A nanobody against an EfeO-type cupredoxin-like protein

An aspartate, the first of an adjacent pair, sits in a surface loop of the EfeO-type cupredoxin-like domain-containing protein from Leucobacter. Its carboxylate offers a binder a negative charge close to a nonpolar leucine and a positively charged arginine. This site was the target of a 119-residue nanobody, varied by a script. All structures were computed, and every verdict on binding came from prediction rather than measurement.

Target sequence: MLAILLSVGLAGCAAGKPPVVPSDDDAKVAVTVRVVDNSFEPSEITIDAGQAVNWVFEGPSSEHDVVADDGSFVSELMRSGSYTHVFTDAGSFDYLCSTHPEMRGNVTVE

Starting nanobody: QVQLVESGGGLVQAGGSLRLSCAASGYTGDLSRMGWYRQAPGKERELVAGILASFGFPYYADSVKGRFTISRDNAKNTVYLQMNSLKPEDTAVYYCAAKQRGVGSRDYWGQGTQVTVSS

The two are predicted to dock like this:
């Protein structure tokens, strides 16, 4: 007879990282941004609506992510790998690294 | 026009606490993030803490993690910075900042509130 223990742990009440949005791995990449310790290179880019941006995580020491202010693109933490997002709507999309918030970037979509 | 008004600064002994407030007005809900920066004499302005508007996701500079807590009252368009375990190195003018979402986005800055931590 398995006893089920219900425990309600009080985790911090602060909101967590926005949900990860799956990478658009099949998209044709228009612009590549390097993610290194501790910057996005280039940090500001302009693309046309319908184009994709590919973030390439190069580390070498730290894990990073890309987290859009509006949650429209959110990667996992990675030391190495890549993440791709297709921008379908015109606008200005600020983002940051959740663990290194001085790392900032912007995608302007025309 | 977006306007940001800080309050809650003052003089406090090391180890003490202060709570800063920033009330935002003159916007229609187009801010993507709000937060706090500080500038000590002879230093560049640096990020302290921020919060993403859409998700309430807080983020912190390493120098304040575990000591400072940012929060937002969604009903009042107000962000708060609870500063605990204050150190003399936290002495600075603290500025509220907000980023407007959308084309041609700009940072908005408050006028600043002085925080002085005596040893």
């Amino acid at each position: 007879m398995l006893a089920i223990l219900l425990s309600v742990g009080l985790a911090g009440c602060a909101a967590g990282k926005p949900p990860v949005v799956p990478s658009d791995d099949d998209a044709k990449v228009a612009v590549t941004v390097r993610v290194v310790d501790n910057s996005f290179e280039p940090s500001e880019i302009t693309i046309d609506a319908g184009q994709a941006v590919n973030w390439v995580f190069e580390g070498p020491s730290s894990e990073h992510d890309v987290v859009a202010d509006d949650g429209s693109f959110v990667s996992e933490l990675m030391r190495s790998g890549s993440y791709t997002h297709v921008f379908t709507d015109a606008g200005s999309f600020d983002y940051l690294c959740s663990t290194h918030p001085e790392m900032r970037g912007n995608v302007t979509v025309e | 026009q977006v306007q940001l008004v800080e309050s809650g600064g003052g003089l406090v002994q090391a180890g003490g606490s202060l709570r800063l407030s920033c009330a935002a007005s003159g916007y229609t809900g187009d801010l993507s993030r709000m937060g706090w920066y500080r500038q000590a004499p002879g230093k560049e302005r640096e990020l302290v803490a921020g919060i993403l508007a859409s998700f309430g996701f807080p983020y912190y500079a390493d120098s304040v993690k575990g000591r400072f807590t940012i929060s937002r009252d969604n009903a009042k368009n107000t962000v708060y910075l609870q500063m605990n375990s204050l150190k003399p190195e936290d002495t600075a003018v603290y500025y509220c900042a907000a980023k407007q979402r959308g084309v041609g986005s700009r940072d908005y800055w408050g006028q600043g509130t002085q925080v002085t931590v005596s040893s």

Residues are numbered sequentially along each chain, not by an antibody convention. The aspartate was the target's Asp69, which formed a salt bridge with the binder's Arg33 in CDR1. From CDR2, Leu52, Phe55, Phe57 and Tyr59 lay against the target's loops and its Leu96. From CDR3, Lys99 and Arg101 paired with the target's Asp94 and Asp70. The framework's Tyr37 hydrogen-bonded to the target's Arg104, and its Leu47 rested on the target's Pro101 and Glu102.

According to the prediction, F57H in CDR2 made the binder far worse at holding the target. The phenyl ring had covered the target's Gly16, Lys17, Pro18 and Ser98, whereas histidine yielded no reliable pose. A smaller, more polar ring probably made a poor cover for proline and backbone.

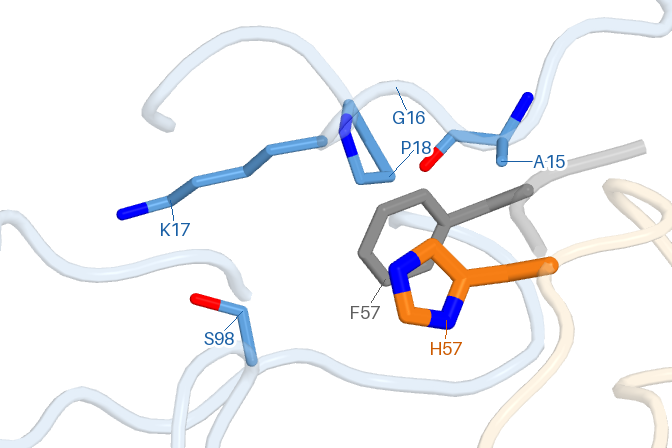
F57H beside the target's Gly16, Lys17, Pro18 and Ser98, with the old side chain gray, the new one orange and target residues blue. Here and below, any dashes link polar atoms that lie close in one sampled model; the text follows the consensus of the predictions, so the two can differ.

Given F55V, also in CDR2, the variant was expected to surpass the starting design. Phenylalanine had spread over the target's Pro18, Pro19, Asp70 and Gly71, while valine kept only Pro18 and Asp70. The binder's Asp107 gained a salt bridge to the target's Arg104, and Arg101 lost its own to Asp70. A compact side chain may have let the binder settle better. The substitution was kept.

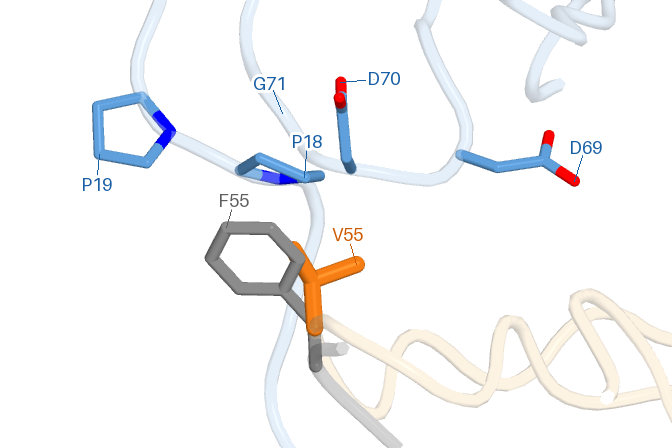
F55V with the target's Pro18, Pro19, Asp70 and Gly71.

For V103G in CDR3, the model indicated improved binding, and this too was carried forward. Valine had made no lasting contact, but the glycine backbone hydrogen-bonded to the target's Ser92. Removing the side chain plausibly allowed the loop to approach that strand.

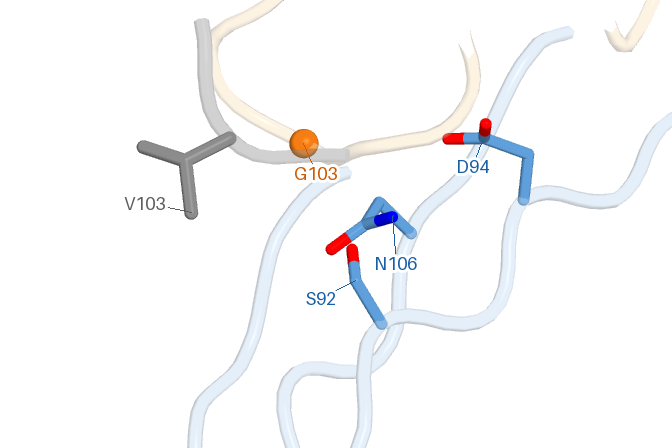
V103G near the target's Ser92, Asp94 and Asn106, with the old binder laid onto the new pose.

With G102N next door, the binder appeared to underperform the best design so far. Glycine had brushed the target's Ser92, Asp94 and Asn106, and asparagine found no steady partner. The loop, as it then stood, may have had little room for a side chain.

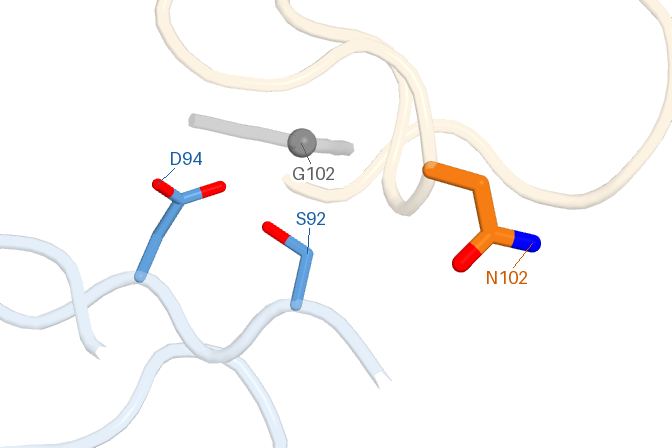
G102N with the target's Ser92 and Asp94.

When R33K was tried in CDR1, predicted binding dropped sharply. Besides its salt bridge to Asp69, the arginine had lain against the target's Leu96 and hydrogen-bonded to the backbone of Tyr95. Lysine kept the charge but gave no dependable pose, suggesting that the reach and flat, multiply bonding head of arginine mattered.

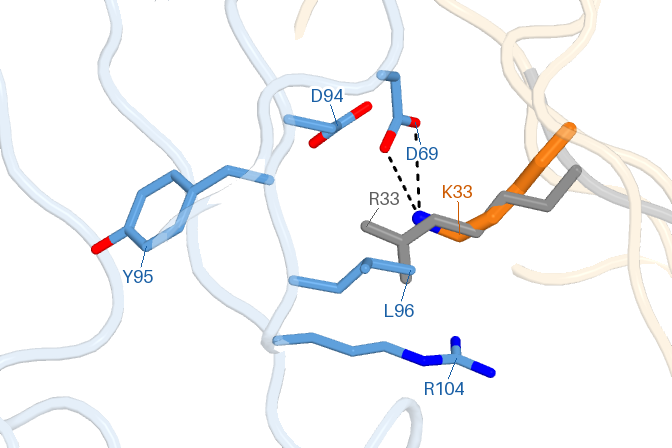
R33K among the target's Asp69, Tyr95, Leu96 and Arg104.

In the G56A+Y59W+R101K+G103N variant, the modelled association was weaker than in the best design so far. In CDR2, Ala56 lost a light touch on the target's Ala15, while Trp59 covered the target's Leu96 and Pro101 as tyrosine had. In CDR3, Lys101 gave up the Asp70 salt bridge, which arginine had by then regained, and Asn103 lost the backbone bond to Ser92. These lost polar links were plausible causes, but no single substitution could be blamed.

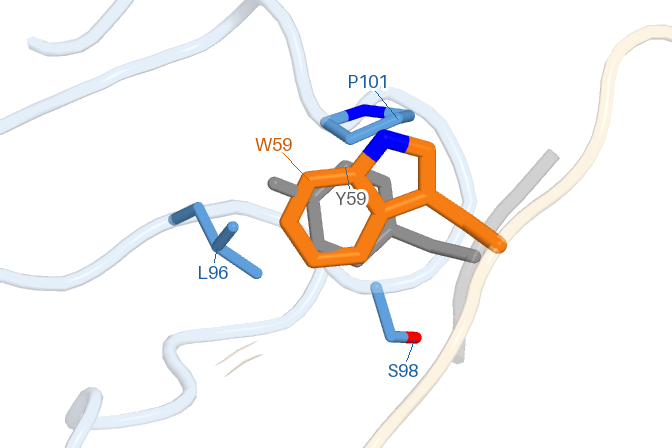
Y59W with the target's Leu96, Ser98 and Pro101.

G102F was predicted to make the binder much worse at holding the target. The ring made no steady contact where glycine had grazed the surface, and the binder's Asp107 lost its salt bridge to the target's Arg104. The added bulk may have displaced CDR3.

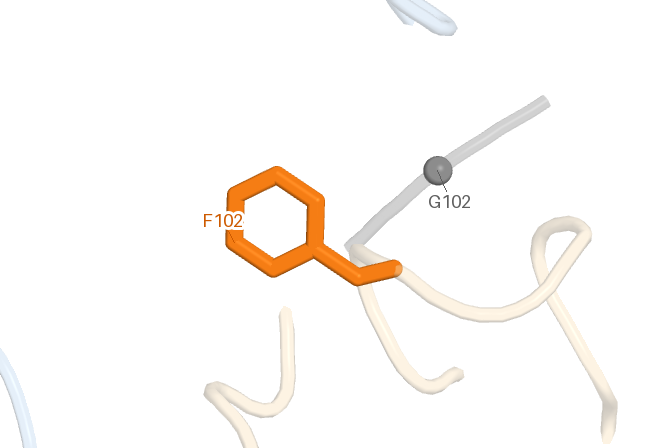
G102F, with the old binder laid onto the new pose and no target residue near enough to draw.

Given L52P in CDR2, the variant was expected to fall far short of the best design so far. Leucine had rested against the target's Asp69, and with proline the complex could not be placed with confidence. Proline has less reach and constrains the backbone, either of which could have contributed.

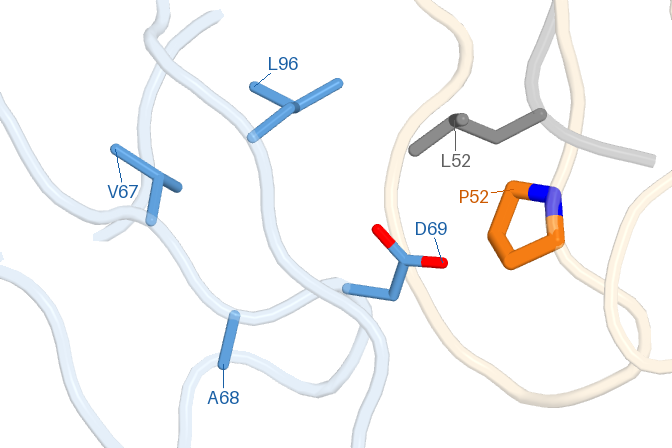
L52P near the target's Val67, Ala68, Asp69 and Leu96.

The model reported impaired binding for D107Q in CDR3. Aspartate had formed a salt bridge with the target's Arg104, which the neutral glutamine scarcely reached. The negative charge seemed useful, perhaps especially because the binder's positive Arg33 also lay near that arginine.

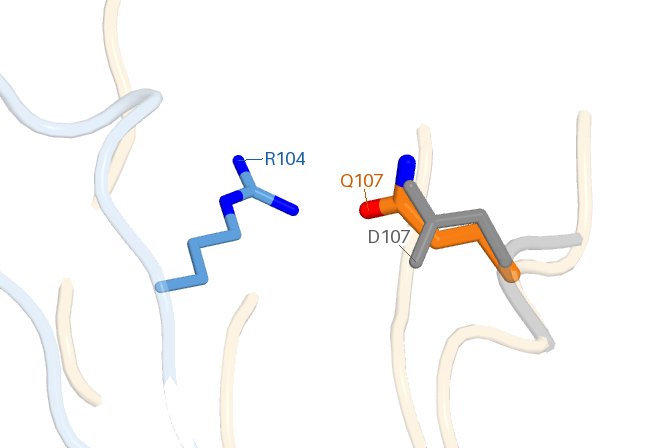
D107Q opposite the target's Arg104.

With P58T in CDR2, the binder appeared to outbind the best design so far, and took its place. Proline had simply leaned on the target's Ala15, whereas threonine hydrogen-bonded to it, including backbone to backbone. Unlike proline, threonine has an amide hydrogen and a hydroxyl to donate, which probably suited this exposed main chain.

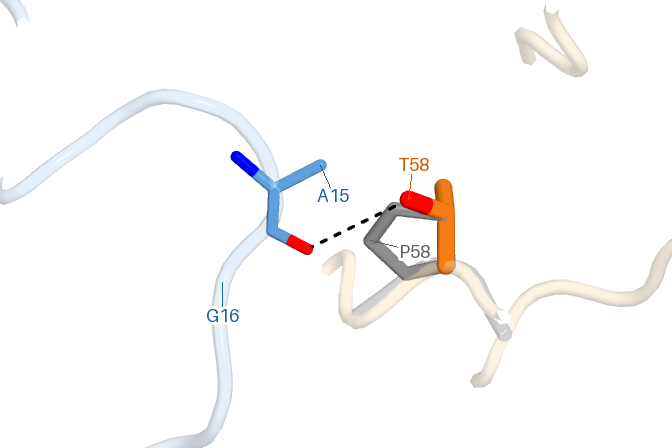
P58T with the target's Ala15 and Gly16.

G102N was tried again on this new background, and binding fell in the model. The binder's Gly102 now had a backbone hydrogen bond to the target's Asp94. Asparagine traded it for a bond to the Ser92 backbone, while Tyr37 lost a bond to the target's Glu102. The new link apparently did not repay the losses.

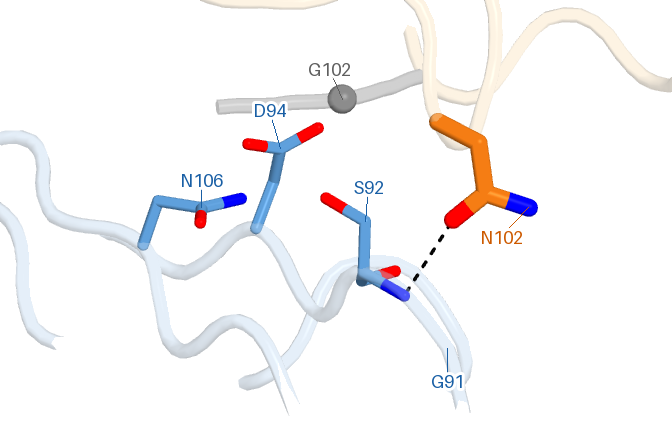
G102N with the target's Gly91, Ser92, Asp94 and Asn106.

In the Q100L variant, the computed grip was weaker than in the best design so far. This CDR3 glutamine had only skimmed the target's Asp94, and leucine made no stable contact. The bonds from the binder's Gly102 to Asp94 and from Tyr37 to the target's Glu102 disappeared, although Leu47 gained a backbone bond to Glu102. The effect was probably indirect, through the shape of the loop.

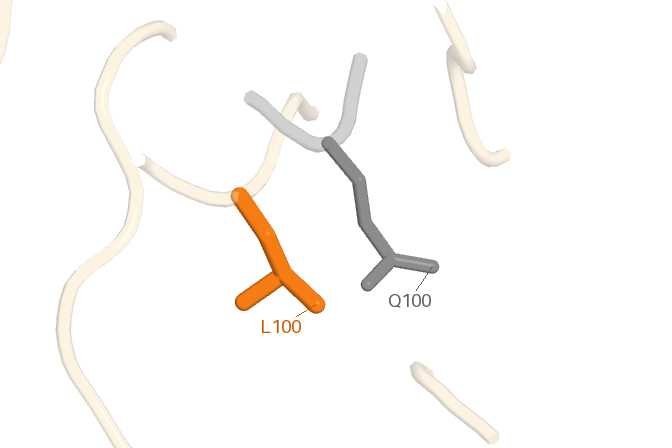
Q100L, with no target residue close enough to show.

According to the prediction, L31I+S54L+G102N+S105G made the binder far better at holding the target, and all four substitutions were carried forward. Ile31 in CDR1, like the leucine before it, had no steady contact. Leu54 in CDR2 settled against the target's Asp70, which serine had hardly met. In CDR3, Asn102 again exchanged the Asp94 bond for one to the Ser92 backbone, and Gly105 came within light contact of Ser92, Asp94 and Asn106. Leu52 also reached the target's Leu96.

Because G102N alone had twice lowered predicted binding, its value seemed to depend on its surroundings. Gly105 may have let the loop accommodate it, but the gain could be credited only to the group.

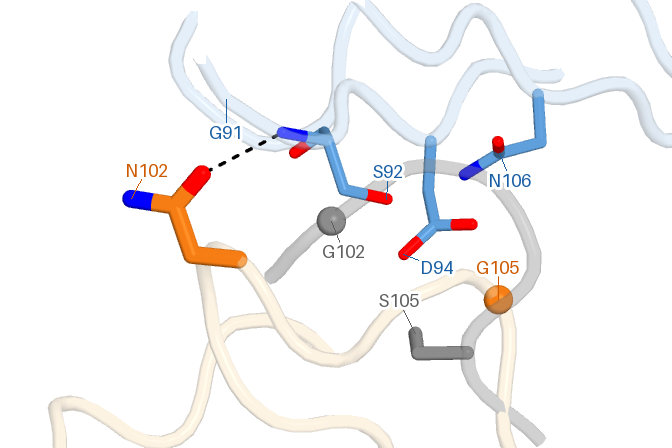
G102N and S105G near the target's Ser92, Asp94 and Asn106, with the old binder laid onto the new pose.

Given N102T, the variant was expected to fall well below the best design so far. Threonine lost asparagine's hydrogen bond to the target's Ser92 backbone, and the binder's Arg33 and Leu52 both drew away from Leu96. A shorter, branched side chain may have both missed the bond and disturbed the binder's seating.

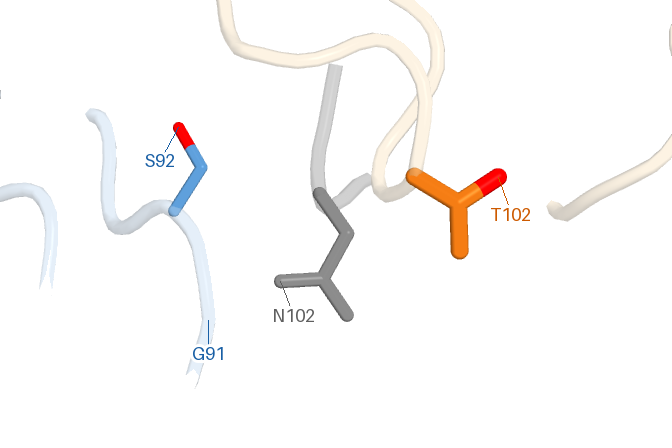
N102T beside the target's Gly91 and Ser92.

For V55W, the model indicated impaired binding. Tryptophan added the target's Pro19 and Gly71 to valine's contacts and hydrogen-bonded to the Asp70 backbone. However, the binder's Leu52 parted from Leu96, and Phe57 from Pro18. As with the original phenylalanine, a large ring seemed to touch more locally while fitting less well overall.

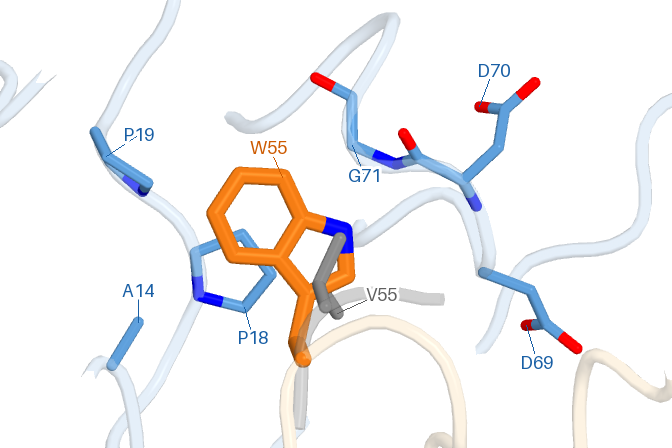
V55W with the target's Pro18, Pro19, Asp70 and Gly71.

With L52G in place, the binder appeared to underperform the best design so far by a wide margin. Leucine had spanned the target's Asp69 and Leu96, and glycine left no trustworthy pose. Together with the proline result, this suggested a need for a nonpolar side chain long enough to fill that space.

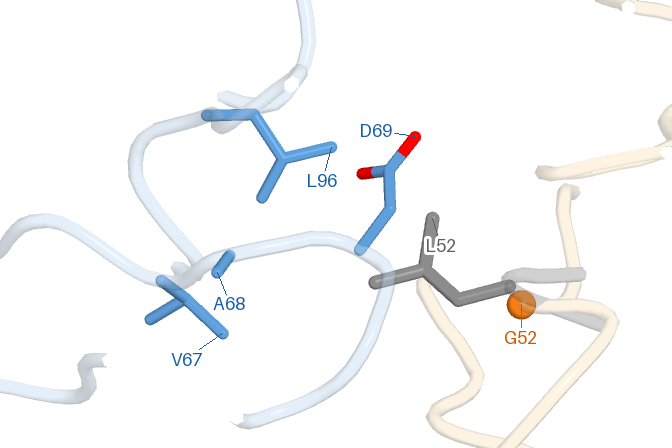
L52G near the target's Val67, Ala68, Asp69 and Leu96.

When L52M+L54E+T58D+G105K was tried, predicted binding fell steeply. Met52 extended leucine's contacts to the target's Val67 and Ala68, and Asp58 preserved the backbone bond to Ala15. Glu54, however, set a negative charge beside the target's Asp70, and Lys105 left the Ser92 region to graze the target's Glu44. The binder's Arg101 lost its salt bridge to Asp70, and its Gly104 lost a backbone bond to Ser92. Charge repulsion and a displaced CDR3 were likely contributors, though neither was isolated.

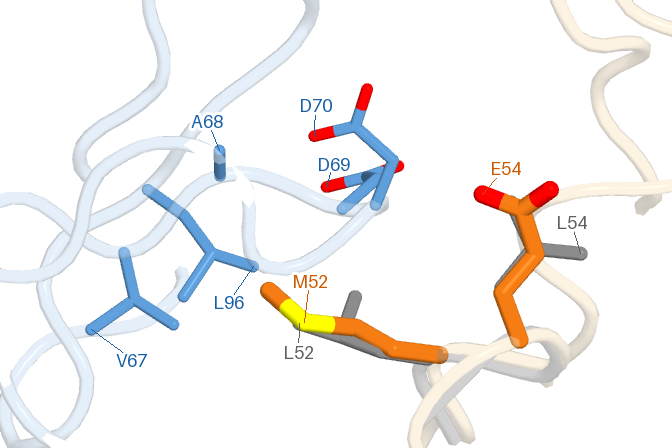
L52M and L54E with the target's Val67, Ala68, Asp69, Asp70 and Leu96.

In the G56H variant, the predicted association was about as strong as in the best design so far. Glycine had just touched the target's Ala15, and histidine brushed Ala14, Ala15 and Gly16. The position seemed to lie at a tolerant edge of the interface, and the substitution was not kept.

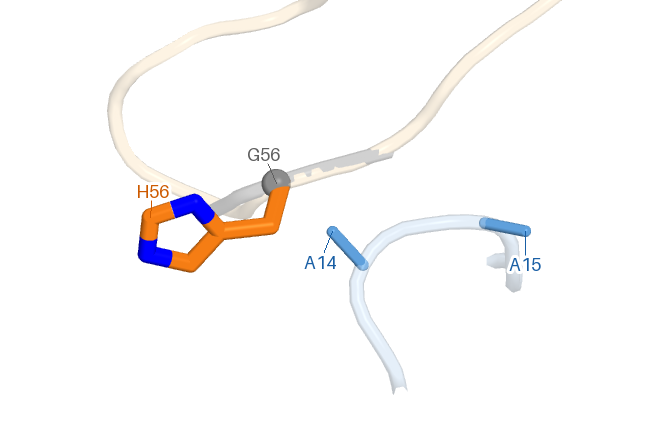
G56H beside the target's Ala14 and Ala15.

The best design overall carried L31I+S54L+F55V+P58T+G102N+V103G+S105G. It had a confidently modelled interface and was predicted to bind far better than the starting nanobody.

Final nanobody: QVQLVESGGGLVQAGGSLRLSCAASGYTGDISRMGWYRQAPGKERELVAGILALVGFTYYADSVKGRFTISRDNAKNTVYLQMNSLKPEDTAVYYCAAKQRNGGGRDYWGQGTQVTVSS

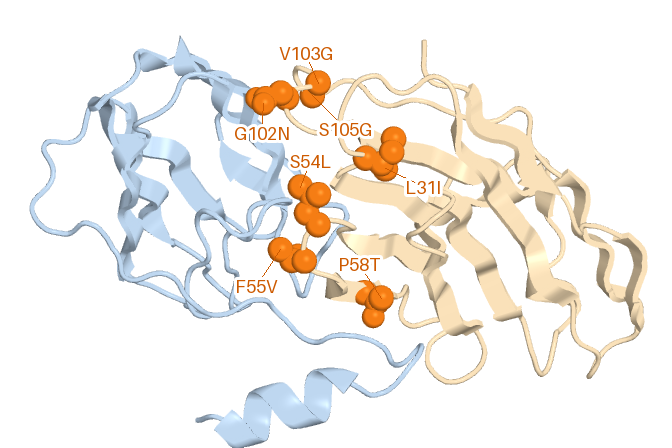
The whole final complex, with the target pale blue, the binder pale orange and the side chains that differ from the start as orange spheres.

The predictions favored a binder that met the target's Asp69 and Leu96 with arginine at position 33 and leucine at 52. Around that center, they favored phenylalanine at 57 and a compact valine at 55 against the target's Pro18, and threonine at 58 to bond with the Ala15 backbone. Leu54 against Asp70 and Tyr59 over Leu96 belonged to the best design, though neither was tested alone.

In CDR3, the preferred design paired its Lys99, Arg101 and Asp107 with the target's Asp94, Asp70 and Arg104, respectively. It kept Gln100 and brought a glycine-rich stretch, positions 103 to 105, up to the target's Ser92, with asparagine at 102 favored only alongside its accompanying substitutions. The predictions argued against lysine at 33, proline or glycine at 52, histidine at 57, large rings at 55 or 102, threonine at 102, loss of the charge at 107 and, less certainly, an acid facing Asp70.